A binder to this site on the cytidylate kinase of Saccharolobus islandicus faced a mixed chemical problem. Hydrophobic side chains lay among lysines and carboxylates, across helices and adjoining strands, so covering the nonpolar surface also meant accommodating charges that are costly to remove from water. A 122-residue nanobody was varied against this site, and each mutant was compared with the incumbent, the best design so far. Every structure and binding outcome described here was computed rather than measured.

Target sequence: MIIIISGPPGSGKTSVAIKLANELSYKFISAGKIFRDIAQKMGLDIINLNKVAESNFDIDKMVDKKIFEFILSEKNLIIESHIAGWLFREYTNIAIYLWAPLKIRANRIAIRDKISYDQAISQIIKREYMHYKRFNKFYGIDINDLSVFDLVINTSNVDVNNIVKLILTYLSSVSQNPQPLKEKDINDK

Starting nanobody: EVQLVESGGGLVQPGRSLTLSCAASGFTVSTELMGWYRQAPGKQRELVALIYDDITIYADSVKGRFTISRDNAKNSIYLQMNSLRPEDTALYYCAKGELAVEEDEDESNIYWGQGTQVTVSS

Predicted structure:
């Protein structure tokens, strides 16, 4: 089964994806990690990843190609990515979106990055605006359209372990053998 | 096991062209991140071009003048260098890059060839 976990910064998607992959013994990949690794190989300033992404659409293409190779080669896969829920939805079984209110995400990022709450708020607003513009410009995706996801979870008041339990319960409740939406078209040119 | 053998370097005049070749063994180039890097005297090694499948990326300094390509049958990559300038003088390296895919994965490796010298001089 191929599962996508998407969400905004500070939503807890990375922690949930790692824990879920461990519980299911699934292969785990991170689109953000692949992007940062390519940018580092190019000698680009990885601190300003959104600026790099705006000027280097070819990096996004390489990331997408690598993710698609895993979709073709892996039967059991968890993909953690901002946009994979929209971009690869037809090649995956389950798409999950994790979110929290801006205030909650700002507090999480402030603690993680050792910055003030006001700095975290400003960074989130700027980053989300840049993401919205970039993903719409390059992919024609509206990241505010959550209708593509099978499950949308507010992570504000539920810890990672209990979010993973909710997801596992959802997975057990769907068809025992969910089919990819476009299995026989995966090799189309 | 991984081997990268560069060839095609030399002395050329400004404005001329040169083609570098890299023969790979121990892996298949078509499924890997491949690239060309260069190191000028007294400078750090820098990216020139990357290729992954049919997707290419170029450093700004060479964009429009250099073209990276791949020949899967020969298991090789190439660098076509046009409109060469004195600042292109460097030791050019073929490289194979590993891609880190997991969030907790350490810095990924780059495998280097021995390099081929390109000198652009009147």
């Amino acid at each position: 089964m191929i599962i996508i976990i998407s969400g905004p910064p500070g939503s807890g998607k990375t922690s949930v994806a790692i824990k879920l992959a461990n519980e299911l013994s699934y292969k785990f990949i991170s689109a953000g990690k692949i992007f940062r690794d390519i940018a580092q190989k190019m000698g680009l300033d990885i601190i300003n990843l959104n600026k790099v992404a705006e000027s280097n659409f070819d990096i996004d293409k390489m990331v997408d190609k690598k993710i698609f190779e895993f979709i073709l080669s892996e039967k059991n896969l968890i993909i953690e990515s901002h946009i994979a829920g929209w971009l690869f939805r037809e090649y995956t079984n389950i798409a999950i979106y994790l979110w929290a209110p801006l205030k909650i995400r700002a507090n999480r990022i402030a603690i993680r990055d050792k910055i003030s709450y006001d700095q975290a708020i400003s960074q989130i607003i700027k980053r989300e605006y840049m993401h919205y513009k970039r993903f719409n410009k390059f992919y024609g995706i509206d990241i505010n359209d959550l209708s593509v996801f099978d499950l949308v979870i507010n992570t504000s008041n539920v810890d990672v372990n209990n979010i993973v339990k909710l997801i596992l319960t959802y997975l057990s409740s769907v068809s025992q053998n969910p089919q990819p939406l476009k299995e026989k078209d995966i090799n189309d040119k | 096991e991984v081997q990268l053998v560069e060839s095609g370097g030399g002395l050329v005049q400004p404005g001329r062209s040169l083609t570098l070749s890299c023969a790979a063994s121990g892996f298949t180039v078509s499924t890997e991140l491949m690239g060309w890097y260069r190191q000028a005297p007294g400078k750090q090694r820098e990216l020139v071009a990357l290729i992954y499948d049919d997707i290419t990326i170029y450093a700004d300094s060479v964009k429009g003048r250099f073209t990276i390509s791949r020949d899967n049958a020969k298991n090789s990559i190439y660098l076509q260098m046009n409109s060469l300038r004195p600042e292109d003088t460097a030791l050019y390296y073929c490289a194979k890059g590993e891609l880190a895919v997991e969030e907790d994965e350490d810095e990924s490796n780059i495998y280097w060839g021995q390099g081929t010298q390109v000198t652009v001089s009147s």

Numbering is sequential along each chain and follows no antibody scheme. All replacements were in the binder.

## Mutant 1: E107→T

E107, in CDR3, lay against target Q40 and hydrogen-bonded to it. The replacement was predicted to leave affinity about unchanged, and the starting design remained the incumbent. Threonine kept the hydrogen bond, suggesting that a shorter, neutral side chain sufficed.

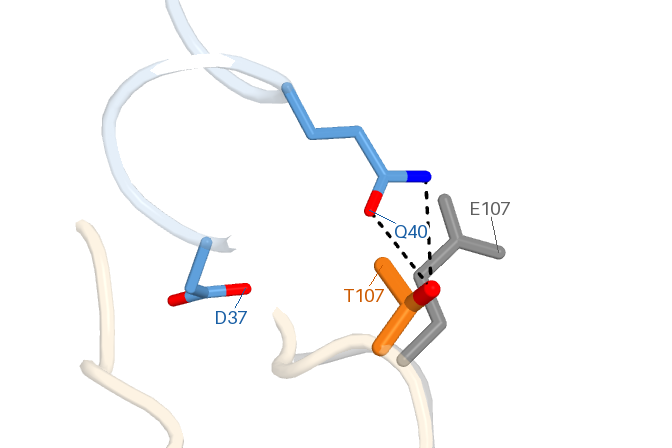
E107→T beside target D37 and Q40, with the old side chain gray, the new one orange and target residues blue. Throughout, dashed lines are the polar contacts of just the one model drawn; the text counts only contacts that most of the models share.

## Mutant 2: G97→L

G97, at the base of CDR3, only grazed target K41. Modelled binding was judged better with leucine, which was carried forward. L97 packed against K41, while binder L33 shifted from K41 to target M62 and binder L50 met target M42. The gain probably came from covering the lysine's hydrocarbon stem and tightening the neighbouring nonpolar packing.

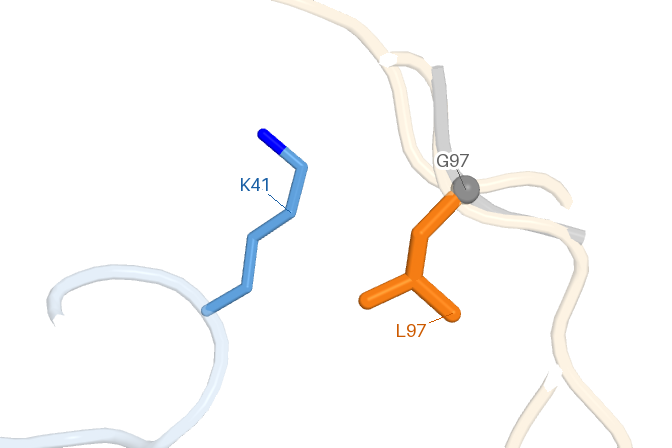
G97→L beside target K41.

## Mutant 3: S108→E

S108, in CDR3, hydrogen-bonded to target D37 and K41. The computed effect of glutamate was to weaken binding, so serine stayed. E108 bonded to target Q40 instead and pressed its carboxylate close to D37. Charge repulsion and the loss of the original bonds were the likely costs.

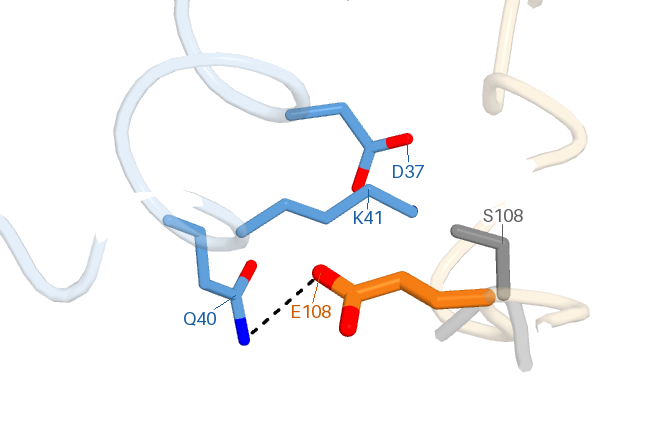
S108→E with target D37, Q40 and K41.

## Mutant 4: A100→P/E105→D

In CDR3, A100 rested on target K33 and D37 and made a backbone hydrogen bond to D37, while E105 scarcely reached K33. Binding was expected to fall far below the incumbent's, and neither replacement was kept. The complex could not be placed reliably. Proline lacks an amide hydrogen and restricts the backbone, so it may have disrupted the loop, although its effect was not isolated.

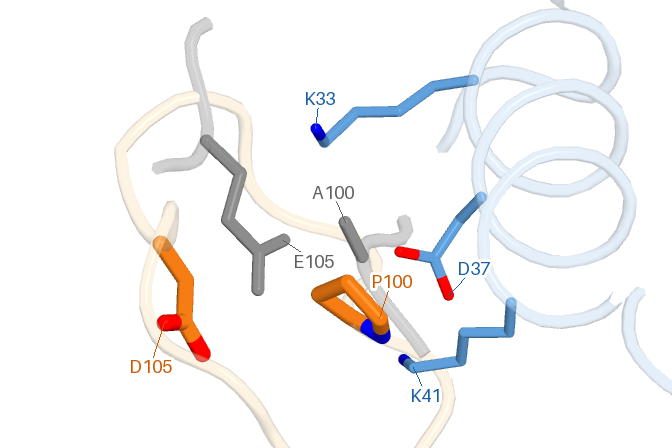
A100→P/E105→D with target K33, D37 and K41.

## Mutant 5: I57→N/E107→L

I57, in CDR2, sat among target M42, D58, I59 and M62, whereas E107 now only brushed target Q40. According to the prediction, the pair made the binder worse at holding the target, and it was set aside. N57 hydrogen-bonded to D58 but left the hydrophobic residues, and L107 found no steady partner. A polar bond seemed a poor exchange for nonpolar packing, though either replacement could have contributed.

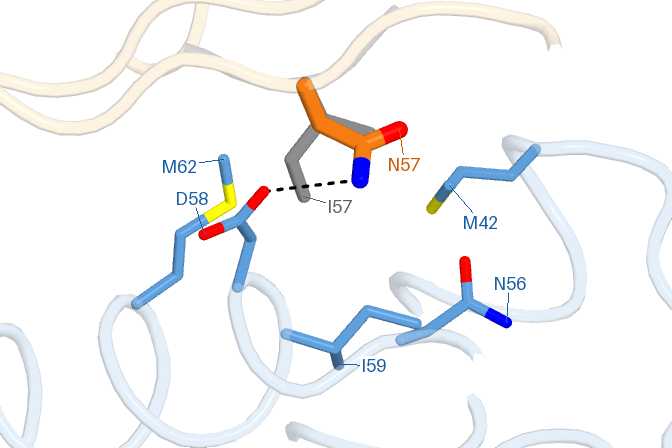
I57→N among target M42, D58, I59 and M62.

## Mutant 6: I57→N/N109→W

Here the same replacement of I57, beside the target methionines, accompanied one at CDR3 residue N109, which skimmed target K41. Predicted binding was diminished, and the incumbent stood. N57 again engaged only target D58, and W109 hardly touched K41. The repeated decline with a different partner implicated I57→N without proving it responsible.

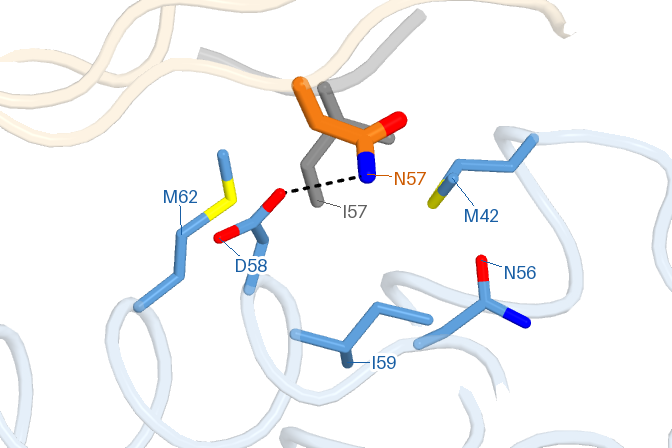
I57→N with target M42, N56, D58, I59 and M62.

## Mutant 7: D53→G/D104→N

D53, in CDR2, formed a salt bridge with target K65, while D104, in CDR3, had no stable target contact. The pair boosted predicted affinity and entered the incumbent. G53 gave up the bridge and N104 remained unengaged, though binder E102 gained a salt bridge to target K27. The local contacts did not explain the improvement. Glycine may have eased the CDR2 turn, or the acidic binder may have benefited from shedding charge.

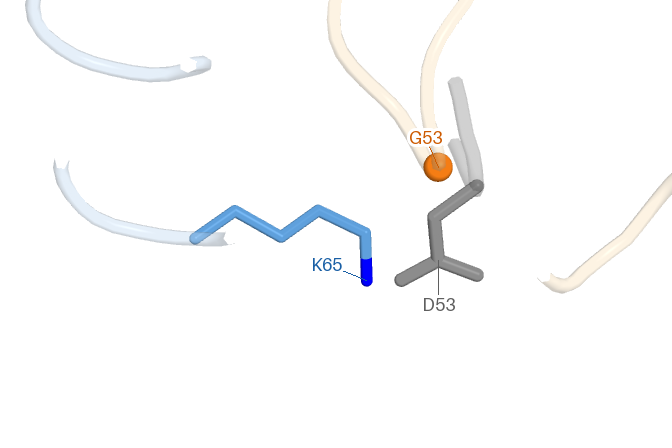
D53→G beside target K65.

## Mutant 8: L50→V/V101→W

L50, in CDR2, contacted target M42 and M62. V101, in CDR3, nestled among target I29, I34, K66 and F70 and paired its backbone with target S30. The mutant's modelled binding was judged worse, and it was dropped. V50 largely withdrew from the methionines. W101 kept the backbone bond and hydrophobic partners and reached target K27, whose bridge to binder E102 disappeared. Underfilling at 50, crowding at 101, or both could have been responsible.

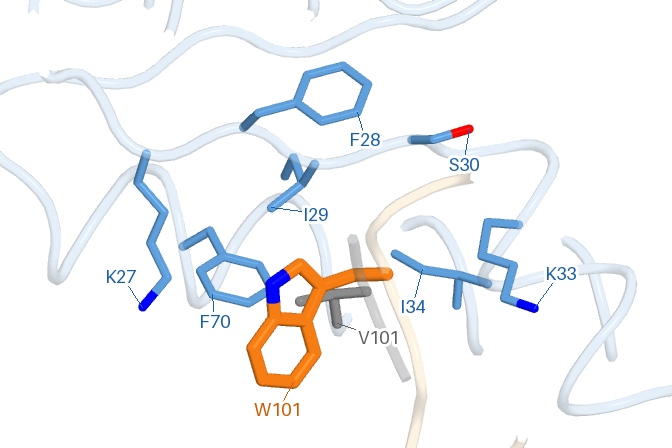
V101→W with target K27, I29, S30, I34 and F70.

## Mutant 9: Y52→R/E105→Y

Y52, in CDR2, lay across target M62, K65 and K66 and hydrogen-bonded to target E69. The backbone of E105 bonded to target K33. The computed effect was a severe weakening of binding, and the incumbent was retained. No dependable pose emerged. An arginine between lysines could plausibly have traded aromatic packing for repulsion, but a role for Y105 could not be excluded.

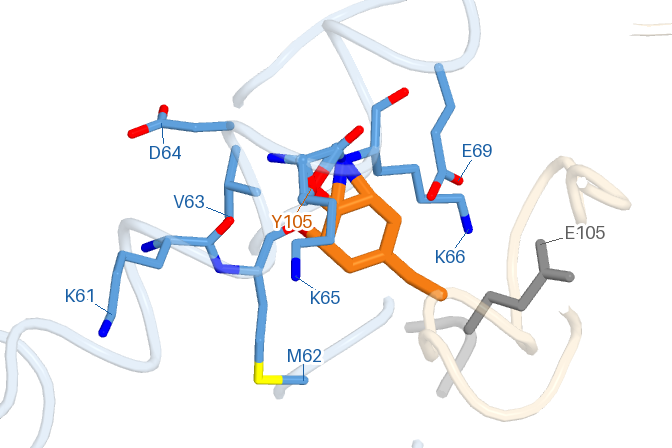
E105→Y with target K61 through K66 and E69, the old binder superimposed on the new pose.

## Mutant 10: E98→Y/L99→Y

In CDR3, E98 bonded through its backbone to target K41, and L99 lay between target I38 and K66. Binding was expected to decrease sharply, so both original residues stayed. Y98 preserved the backbone bond, and Y99 additionally reached target I34 and D37. However, binder A100 lost its packing against D37, as did V101 against target I29. The added bulk may have displaced the adjoining stretch of loop.

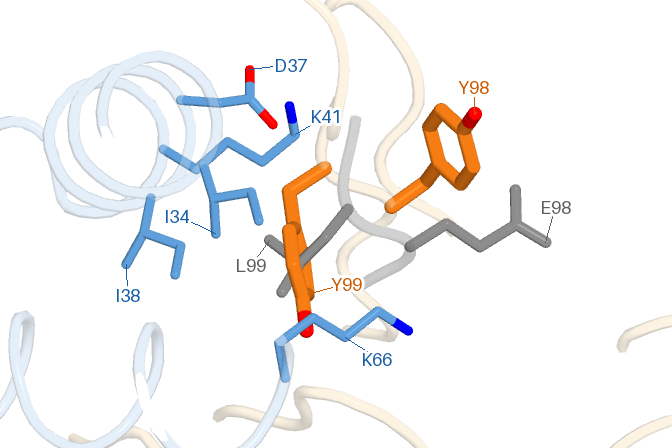
E98→Y/L99→Y with target I34, D37, I38, K41 and K66.

## Mutant 11: G53→D/A100→T

G53 made only marginal contact with target K65, and A100 lay against target K33 and D37. According to the prediction, the mutant held the target less well, and it was not adopted. D53 restored the K65 salt bridge and T100 added a hydrogen bond to D37, but binder I55 left target D58 and K65, and binder E102 lost its bridge to target K27. The new polar contacts apparently did not repay these losses.

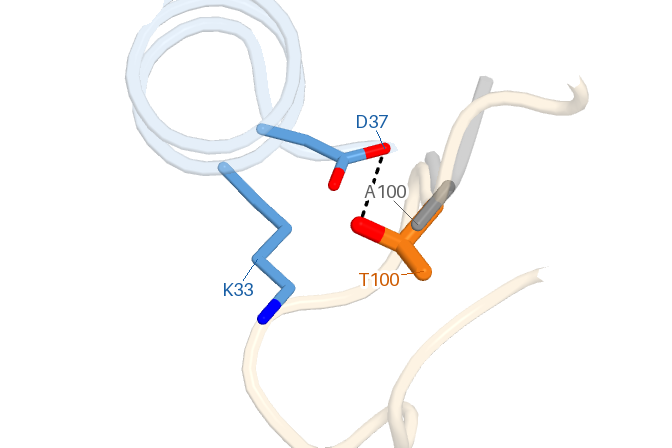
A100→T beside target K33 and D37.

## Mutant 12: L50→I

Here L50, resting on target M42 and M62, was exchanged for its isomer. Predicted binding was essentially unaffected, and leucine stayed. Isoleucine reached both methionines, as valine had not, suggesting that nonpolar size mattered more than branching.

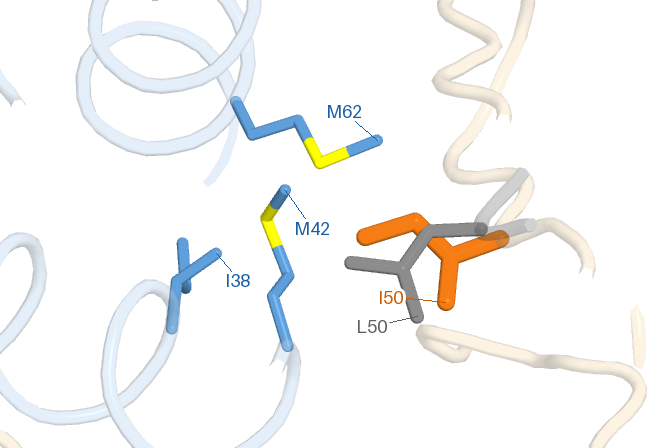
L50→I with target I38, M42 and M62.

## Mutant 13: E102→T/S108→G

In CDR3, E102 formed a salt bridge with target K27, and S108 hydrogen-bonded to target D37 and K41. The pair slightly raised predicted affinity and was carried forward. T102 lay against target strand residue F28, while G108 bonded to D37 and K41 through its backbone. Packing may have offset the lost bridge, and the serine hydroxyl appeared dispensable, but neither replacement could be credited alone.

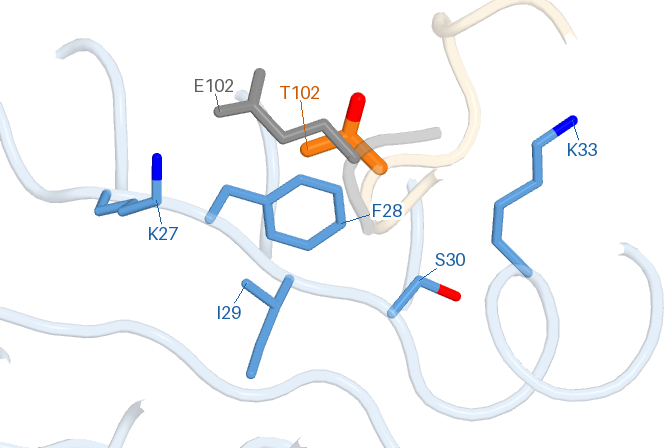
E102→T with target K27, F28, I29, S30 and K33.

## Mutant 14: T102→S/E107→P

T102 touched target F28, and E107 both contacted and hydrogen-bonded to target Q40. Modelled binding was judged equivalent, leaving the incumbent in place. S102 still met F28, and P107 rested on Q40 without the hydrogen bond, which suggested that both positions were tolerant.

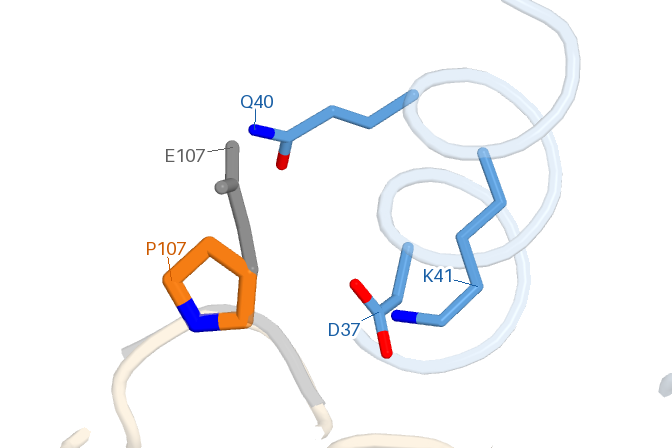
E107→P with target D37, Q40 and K41.

## Mutant 15: V101→L

V101 occupied the patch formed by target I29, I34 and F70. The computed effect of leucine was to leave binding much as it was, and valine was kept. L101 retained these partners and the backbone bond to target S30, so the patch seemed to accept a slightly larger aliphatic group without rewarding it.

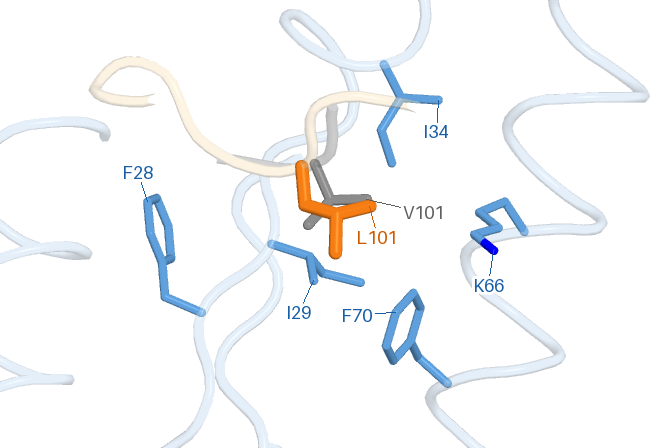
V101→L among target F28, I29, I34, K66 and F70.

## Preferences of the site

The best design was mutant 13, carrying D53→G/G97→L/E102→T/D104→N/S108→G relative to the start. It was predicted to bind far better than the starting nanobody, with a confidently modelled interface.

Final sequence: EVQLVESGGGLVQPGRSLTLSCAASGFTVSTELMGWYRQAPGKQRELVALIYGDITIYADSVKGRFTISRDNAKNSIYLQMNSLRPEDTALYYCAKLELAVTENEDEGNIYWGQGTQVTVSS

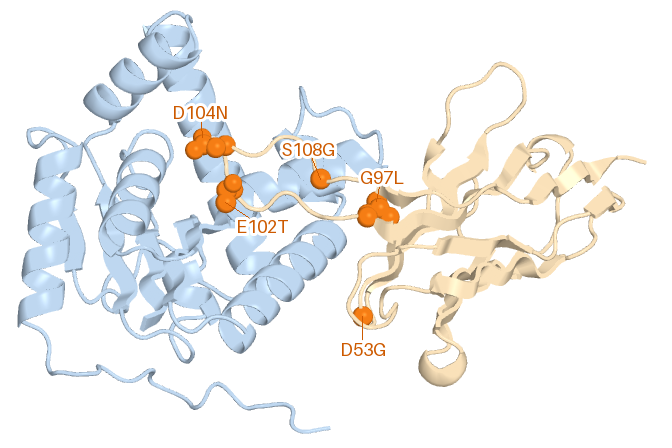
The final complex, with the target pale blue, the binder pale orange and side chains that differ from the start as orange spheres.

The predictions favored nonpolar side chains of fitting size: leucine or isoleucine at binder position 50 and isoleucine at 57 over target M42 and M62, leucine at 97 along target K41, and valine or leucine at 101 against target I29, I34 and F70. They also favored keeping binder Y52, L99 and A100 against the helices, although that evidence, as for I57, came from paired replacements. CDR3 made backbone hydrogen bonds to target S30, K33, D37 and K41, and its E103, never varied, formed a salt bridge with target R36.

Glycine suited binder positions 53 and 108, a small hydroxyl-bearing residue suited 102, and 107 was permissive. The predictions disfavored a carboxylate at 108 beside target D37, as well as mutants carrying a polar residue at 57, arginine at 52, proline or threonine at 100, or aromatic bulk at 98 and 99 or at 101. Overall, they appeared to reward close packing and an undisturbed CDR3 backbone more than additional salt bridges.